# Reading a nanobody interface with CutA

The target is the bacterial divalent-cation tolerance protein CutA: MSHSTRMLFCTCGDEQEASALAHYLIEEKLAACVNIIPKVQSVYEWNGKVESDTELLLIIKTSKLKLQSLKDAIKQKHSYDSPELISFKIDDGLPEYLSWIEAQTK

The starting binder is a nanobody of 118 residues: QVQLVESGGGLVQPGGSLRLSCAASGFTISKHAMTWVRQAPGKGPEWIAVITPGGWEYRTDSTKGRFTISRDNAKNTLYLQMTSLKPEDTALYYCAKGAFRPHWFHYRGPGTQVTVSS

Structure prediction before any mutation:
């Protein structure tokens, strides 16, 4: 049985932005729930150097039906020109919770 | 060729106002996140405000809501309205086209100097 629920990771550099994005996604029914992890350390290479920054992580729960609209919204609303937004299928979970995700994103 | 050219800086008394402009060429500003950044002598760059392709605005807390970003898409120009200026706002102000992570900008202008002094 395939589930139609998705989990996405999205990072932001600013707390006001993370909150604004999360609320927008919920209000527009593009996501059922967004967890905001307020402090993550991001380590990456830029211009030949390893950089380290503090960011916020959004963990977004949504349905396959809304996935493209969610990606479009993030591209339009996010302060980064090429933000991190990656998607994972939710393989399994408590049935009532997965059904709730689908119901909230119809 | 991407170019960003800032203007509108100058010497202003505390409490004064300035409007900075950033004329962009070689790309369409409404399709990108556009940012104002300032840098005081001997300090690292400080992100001030961002306007997204969808028109959302984000502002740094350090300016206490005194600075507002906007754009005129027909003129391909970005603006920063500055009010209630303080001596600590003295810096080189420049605009930038987006960032890959989190404060790195691919393109920026040479900047315009703002000096707030009695």
């Amino acid at each position: 049985m395939s589930h139609s629920t998705r989990m996405l990771f999205c990072t932001c550099g600013d707390e006001q932005e993370a909150s604004a994005l999360a609320h927008y996604l919920i209000e527009e029914k593009l996501a059922a729930c967004v967890n905001i992890i307020p402090k993550v350390q991001s380590v990456y290479e830029w211009n030949g150097k390893v950089e380290s920054d503090t960011e916020l992580l959004l963990i977004i729960k949504t349905s396959k039906l809304k996935l493209q609209s969610l990606k479009d919204a993030i591209k339009q609303k996010h302060s980064y020109d090429s933000p991190e937004l990656i998607s994972f299928k939710i393989d399994d979970g408590l049935p009532e919770y997965l059904s709730w995700i689908e119901a909230q994103t119809k | 060729q991407v170019q960003l050219v800032e203007s509108g800086g100058g010497l202003v008394q505390p409490g004064g106002s300035l409007r900075l402009s950033c004329a962009a060429s070689g790309f369409t500003i409404s399709k990108h996140a556009m940012t104002w950044v300032r840098q005081a002598p001997g300090k690292g760059p400080e992100w001030i405000a961002v306007i997204t392709p969808g028109g959302w605005e984000y502002r740094t807390d350090s300016t206490k809501g005194r600075f507002t970003i906007s754009r005129d898409n027909a003129k391909n120009t970005l603006y920063l309205q500055m009010t209630s200026l303080k001596p600590e706002d003295t810096a080189l102000y420049y605009c930038a086209k987006g960032a890959f992570r989190p404060h790195w900008f691919h393109y920026r202008g040479p900047g315009t100097q703002v000096t707030v002094s009695s």

Numbering is sequential along each chain, with no antibody scheme. The site on CutA includes a helical patch around Q76 and K77, a loop carrying S79, Y80 and D81, and strands where aromatic Y44 and W46 accompany acidic E51, D53 and E55.

All structures and binding outcomes here are computed, and none has been checked by experiment. Each mutant is built on the best design so far, called the working design, and compared with it.

## 1. F100N and R101Y

In the binder's CDR3, F100 rests against target W46 and S82, while R101 touches target Y44 and forms salt bridges with E55 and E84. With both substitutions in place, predicted binding is far weaker. No reliable pose emerges; losing aromatic packing and charge pairing together is a plausible cause.

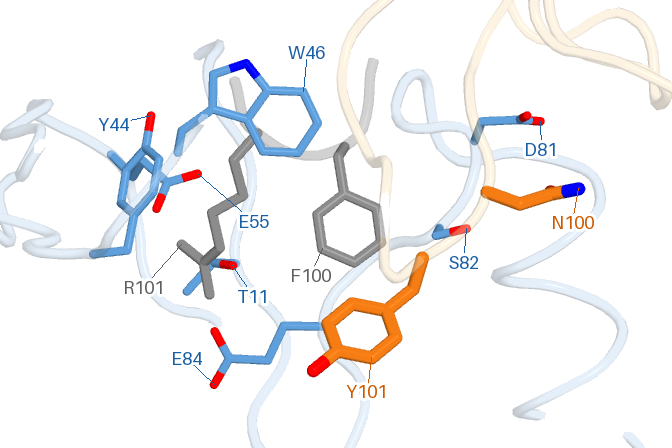
R101Y and F100N overlaid on the earlier pose near target Y44, W46, E55 and E84, with old side chains gray, new ones orange and target residues blue. Dashes in these pictures mark polar contacts in a single prediction; only those that persist from model to model count as bonds in the text.

## 2. H32N and P102D

H32 in CDR1 hydrogen-bonds to target D81, and P102 in CDR3 lies against target Y44, D53 and Y80. The mutant is predicted to bind more loosely than the working design. Its placement is uncertain, though an aspartate beside target D53 could be repelled.

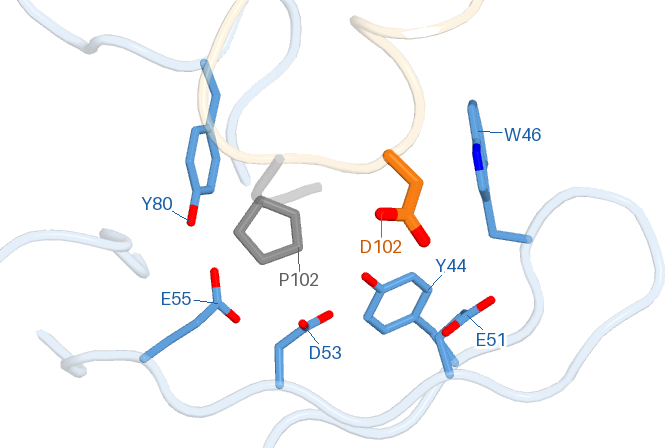
P102D overlaid on the earlier pose near target Y44, D53 and Y80.

## 3. P102G and H103F

The same proline changes along with binder H103, which has no stable target contact. Predicted binding goes up, and both substitutions are kept.

G102 only grazes target Y80, and F103 finds no steady partner. However, binder F100 gains packing with target Y44, and binder R101 with target E55 and Y80. Replacing the rigid proline may let the loop settle, although neither substitution is tested alone.

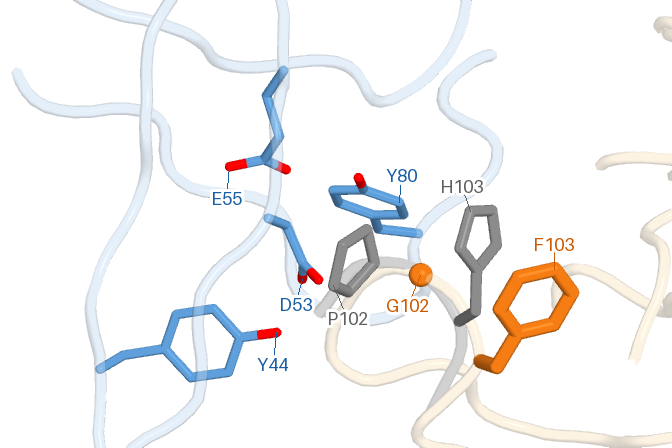
P102G and H103F with target Y44, D53, E55 and Y80.

## 4. K31E and G102L

K31 in CDR1 brushes target D81, as binder G102 does target Y80. With these substitutions, modelled binding is weaker. E31 makes no lasting contact, while L102 packs against Y80. Binder F100 loses target Y44, and binder R101 loses its bonds to target T11 and E84, suggesting that bulk at 102 displaces its neighbours.

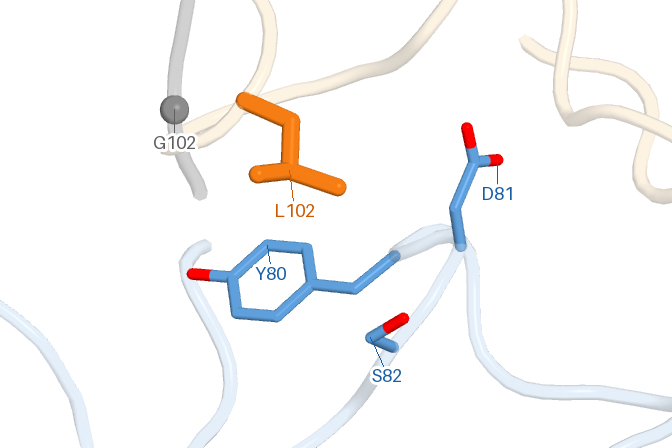
G102L with target Y80, D81 and S82.

## 5. G54L and G98L

The backbone of G54 in CDR2 hydrogen-bonds to target Q76, and G98 in CDR3 skims target D81. This binder is expected to be much looser. It cannot be placed reliably, perhaps because one or both positions need glycine's small size or backbone freedom.

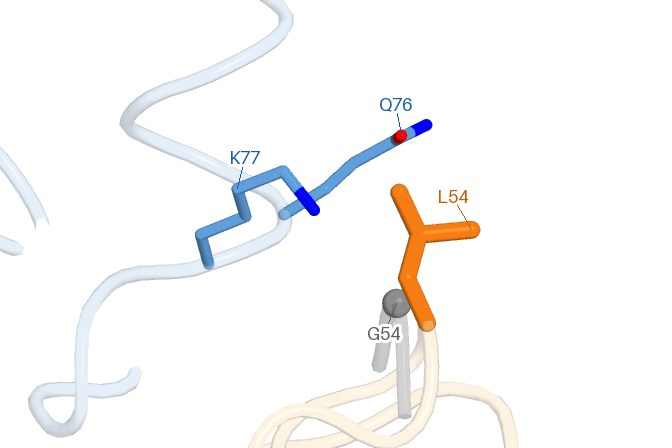
G54L with target Q76 and K77.

## 6. H32R and T52H

Binder H32 bonds to target D81, while T52 in CDR2 hydrogen-bonds to the target's Q76 backbone and touches K77. Predicted binding drops sharply. No dependable pose results; the larger side chains may not fit where short polar contacts are made.

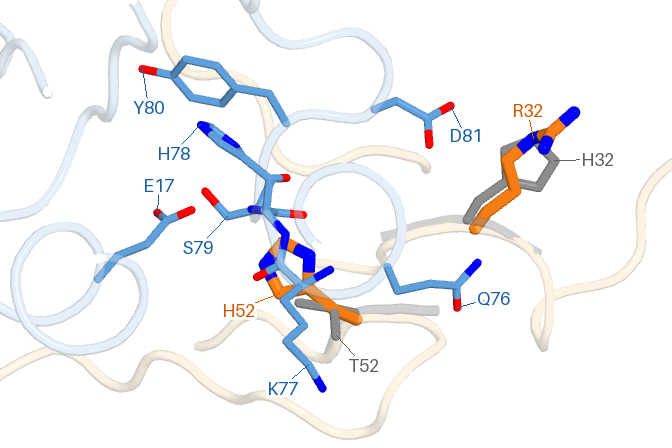
T52H and H32R overlaid on the earlier pose near target Q76, K77 and D81.

## 7. G98P

Binder G98 makes only glancing contact with target D81. With proline in place, computed binding is weaker. P98 brushes target S79 and D81, binder K97 gains a salt bridge to D81, and binder A99 reaches target W46. Yet A99 loses its backbone hydrogen bond to D81, and binder F100 leaves target Y44. Proline probably bends the loop at a cost that the new contacts cannot repay.

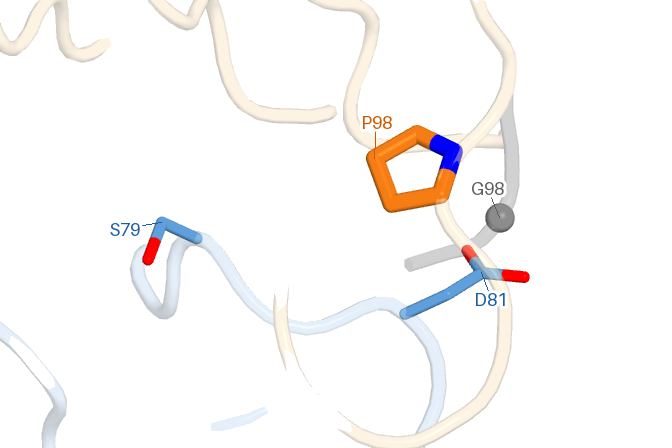
G98P with target S79 and D81.

## 8. G54N and W104Y

Binder G54 holds target Q76 through its backbone. W104 in CDR3 hydrogen-bonds to target Y44 and lies against Y44, W46 and E51. The prediction is a far looser binder. With no trustworthy pose, a strained CDR2 turn and reduced CDR3 packing both remain possible.

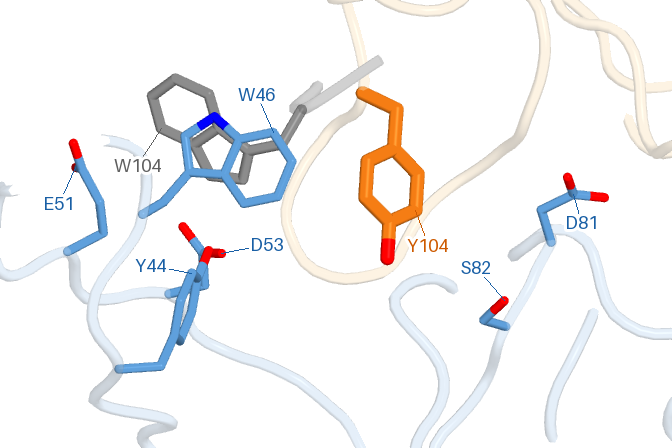
W104Y overlaid on the earlier pose near target Y44, W46 and E51.

## 9. F100L and R101N

Binder F100 contacts target Y44 and W46, while binder R101 bonds to target T11, E55 and E84. Modelled binding falls steeply, and the pose is unresolved. As in mutant 1, removing the ring at 100 and the charge at 101 together probably strips away an anchor.

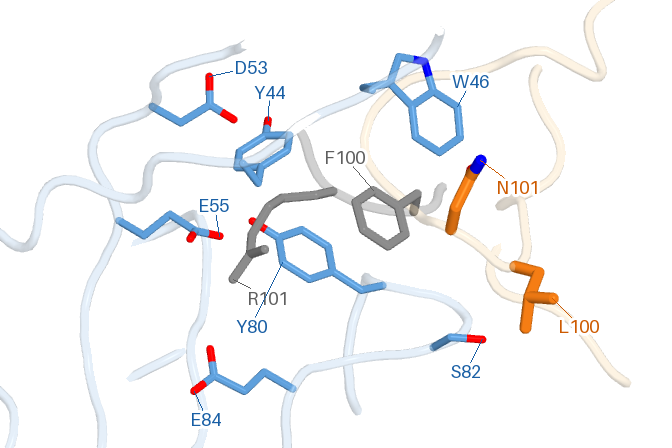
R101N and F100L overlaid on the earlier pose near target Y44, W46, E55 and E84.

## 10. T52G and W56V

In CDR2, T52 engages target Q76 and K77, and W56 covers target A20, L21, Y24 and K77. With both replaced, predicted binding is much weaker. No convincing pose appears, and the cost could come from threonine's lost hydrogen bond, reduced packing or both.

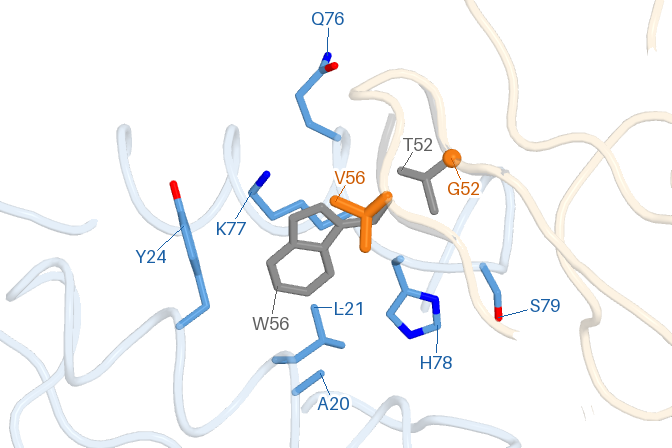
W56V and T52G overlaid on the earlier pose near target L21, Y24, Q76 and K77.

## 11. W104R

Binder W104 sits against target Y44, W46 and E51, with a hydrogen bond to Y44. The mutant is predicted to be tighter and becomes the working design.

R104 preserves those contacts and adds salt bridges to target E51 and D53. Arginine likely suits this patch because its long side chain can lie along aromatic rings while its positive tip reaches the acids.

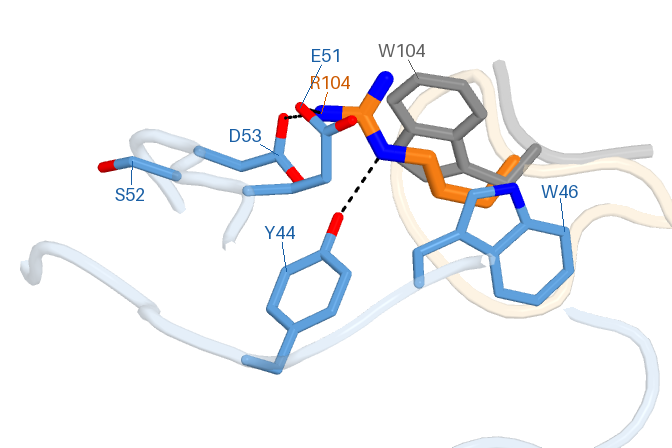
W104R with target Y44, W46, E51 and D53.

## 12. P53Y and Y58N

In CDR2, P53 touches target Q76, while Y58 packs against target E17 and S79 and hydrogen-bonds to the K77 backbone. Computed binding goes down a long way. Y53 still meets Q76, but N58 merely rests on K77. Despite some new packing elsewhere, binder F100 and R101 lose theirs with target Y44, suggesting a shift across the interface.

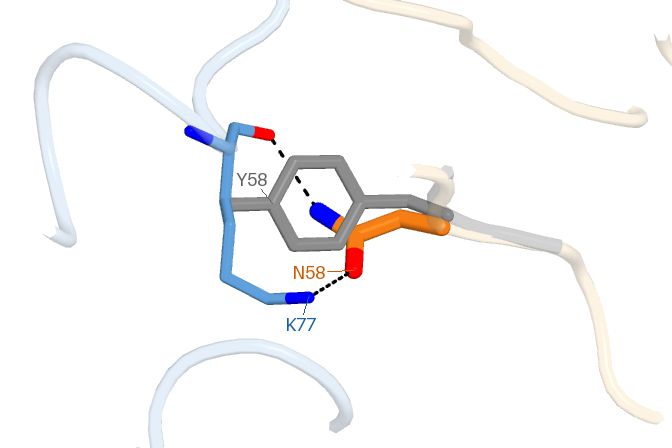
Y58N beside target K77, with the old binder overlaid on the new pose.

## 13. W56V and H106A

Binder W56 spans target A20, L21, Y24 and K77, and H106 in CDR3 touches target W46. With the smaller residues in place, predicted binding is stronger, and both carry forward.

V56 retains only K77, and A106 still meets W46. Binder R101 gains hydrogen bonds to target S42 and Y44, and binder F103 reaches target G13. Less bulk may let CDR3 seat better. Since W56V is tolerated here, T52G becomes the likelier culprit in mutant 10.

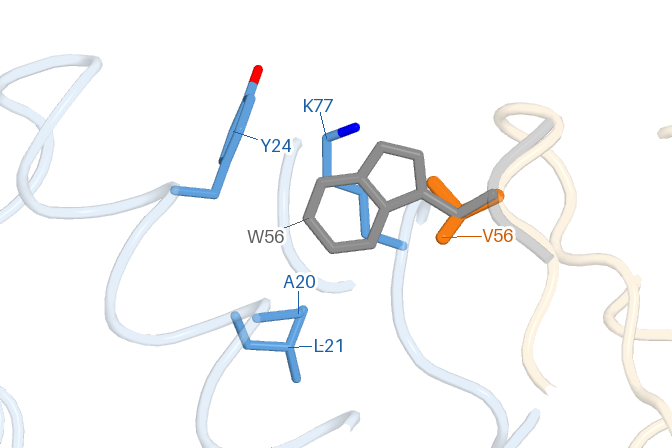
W56V with target A20, L21, Y24 and K77.

## 14. F105M and A106V

In CDR3, F105 grazes target W46 and A106 packs against it. The modelled binder is far looser. M105 still grazes W46, but V106 has no steady contact. Binder A33 and A99 lose packing with target S79 and Y80, respectively, so the substitutions may disturb how the loops are supported.

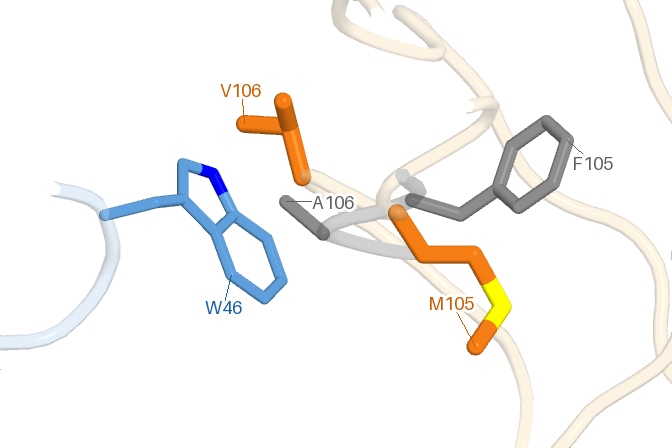
A106V and F105M with target W46.

## 15. T52Q and R104M

Binder T52 bonds to the target's Q76 backbone, and binder R104 pairs with target E51 and D53. Predicted binding declines greatly, leaving no credible pose. Methionine cannot form salt bridges and glutamine may be too long at 52; either could be responsible.

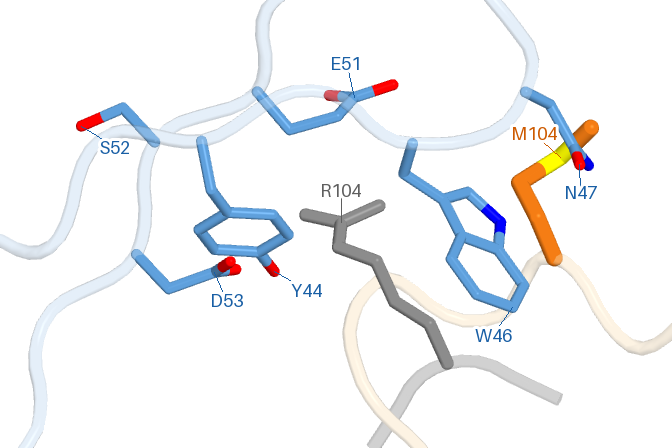
R104M overlaid on the earlier pose near target Y44, W46, E51 and D53.

## 16. H32K and G102R

Binder H32 hydrogen-bonds to target D81, and the backbone of binder G102 now bonds to target Y80. With these substitutions, expected binding is weaker. Both bonds disappear, although K32 still touches D81 and R102 forms a salt bridge with target D14. Binder R101 also loses target T11 and S42. Added positive charge apparently does not make up for the disrupted hydrogen bonds.

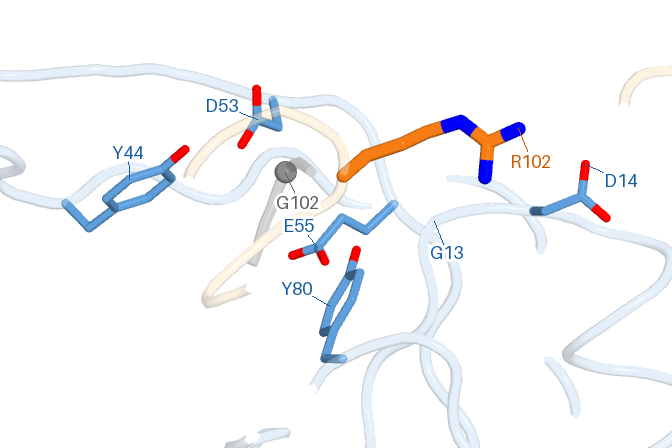
G102R with target D14, Y44 and Y80.

## 17. R104G

Binder R104 lies along target Y44 and W46 and pairs with E51 and D53. This mutant is predicted to bind far more loosely. G104 scarcely reaches W46, and binder framework residues W47 and D61 lose target D14 and Q16. The arginine side chain seems to help position the whole nanobody.

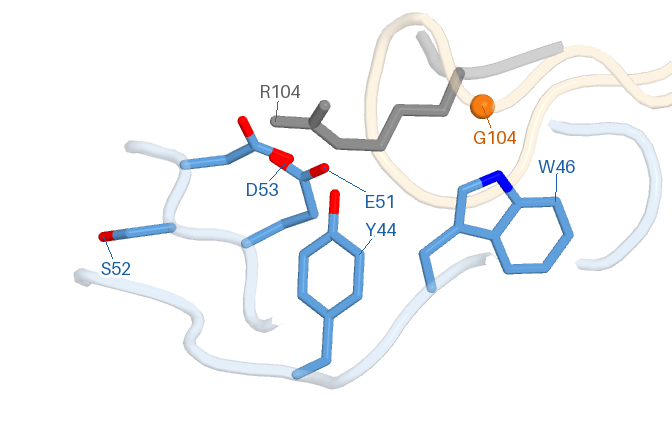
R104G with target Y44, W46, E51 and D53.

## 18. F100R and G102S

Binder F100 packs against target Y44 and W46, and binder G102 bonds to target Y80. Computed binding falls heavily. R100 leaves those rings for Y80 and salt bridges with target D53 and E55, while S102 only brushes Y44 and D53. Contacts rearrange elsewhere too, including loss of binder A33's bond to target D81. The new charge pairs may pull the loop out of position.

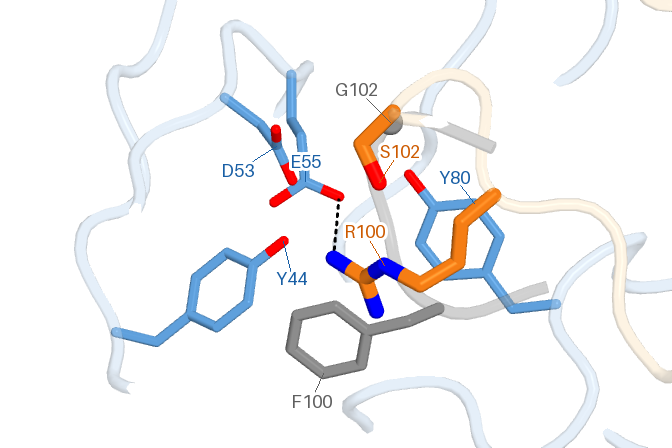
F100R and G102S near target Y44, D53, E55 and Y80, with the old binder overlaid on the new pose.

## 19. R104N

Binder R104 combines packing, a hydrogen bond to target Y44 and salt bridges to target E51 and D53. With asparagine in place, predicted binding is far weaker. N104 keeps the Y44 bond and touches target W46 but forms no salt bridge, suggesting that reach and charge matter beyond polarity alone.

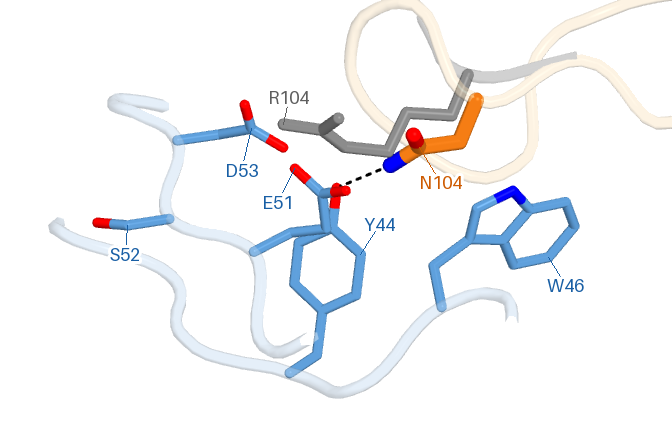
R104N with target Y44, W46, E51 and D53.

## The final design and what CutA wants

The best design carries W56V, P102G, H103F, W104R and H106A: QVQLVESGGGLVQPGGSLRLSCAASGFTISKHAMTWVRQAPGKGPEWIAVITPGGVEYRTDSTKGRFTISRDNAKNTLYLQMTSLKPEDTALYYCAKGAFRGFRFAYRGPGTQVTVSS

Its interface is modelled with confidence, and its predicted binding is far better than that of the starting nanobody.

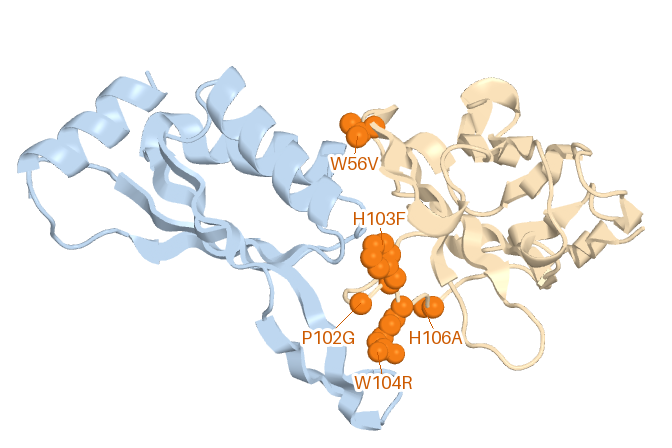
The final complex, with the target pale blue, the binder pale orange and side chains that differ from the start as orange spheres.

The predictions favor a CDR3 that matches both the aromatic and the acidic character of CutA's strands. The clearest case is arginine at binder position 104, where single substitutions support a long, positive side chain that covers target Y44 and W46 and reaches E51 and D53. Paired substitutions suggest keeping an aromatic ring at 100, arginine at 101 for target E55 and E84, and glycine at 102. Binder F103 ends up against target G13, S79 and Y80, and small residues suffice at binder positions 56 and 106.

Along the target's stretch from Q76 to D81, the predictions favor preserving the hydrogen bonds of binder H32, T52, G54, Y58 and A99, though this evidence also comes mostly from paired changes. They disfavor proline at 98, larger replacements for the glycines at 54 and 102, short neutral residues at 104, and new salt bridges gained at the expense of established packing and backbone hydrogen bonds.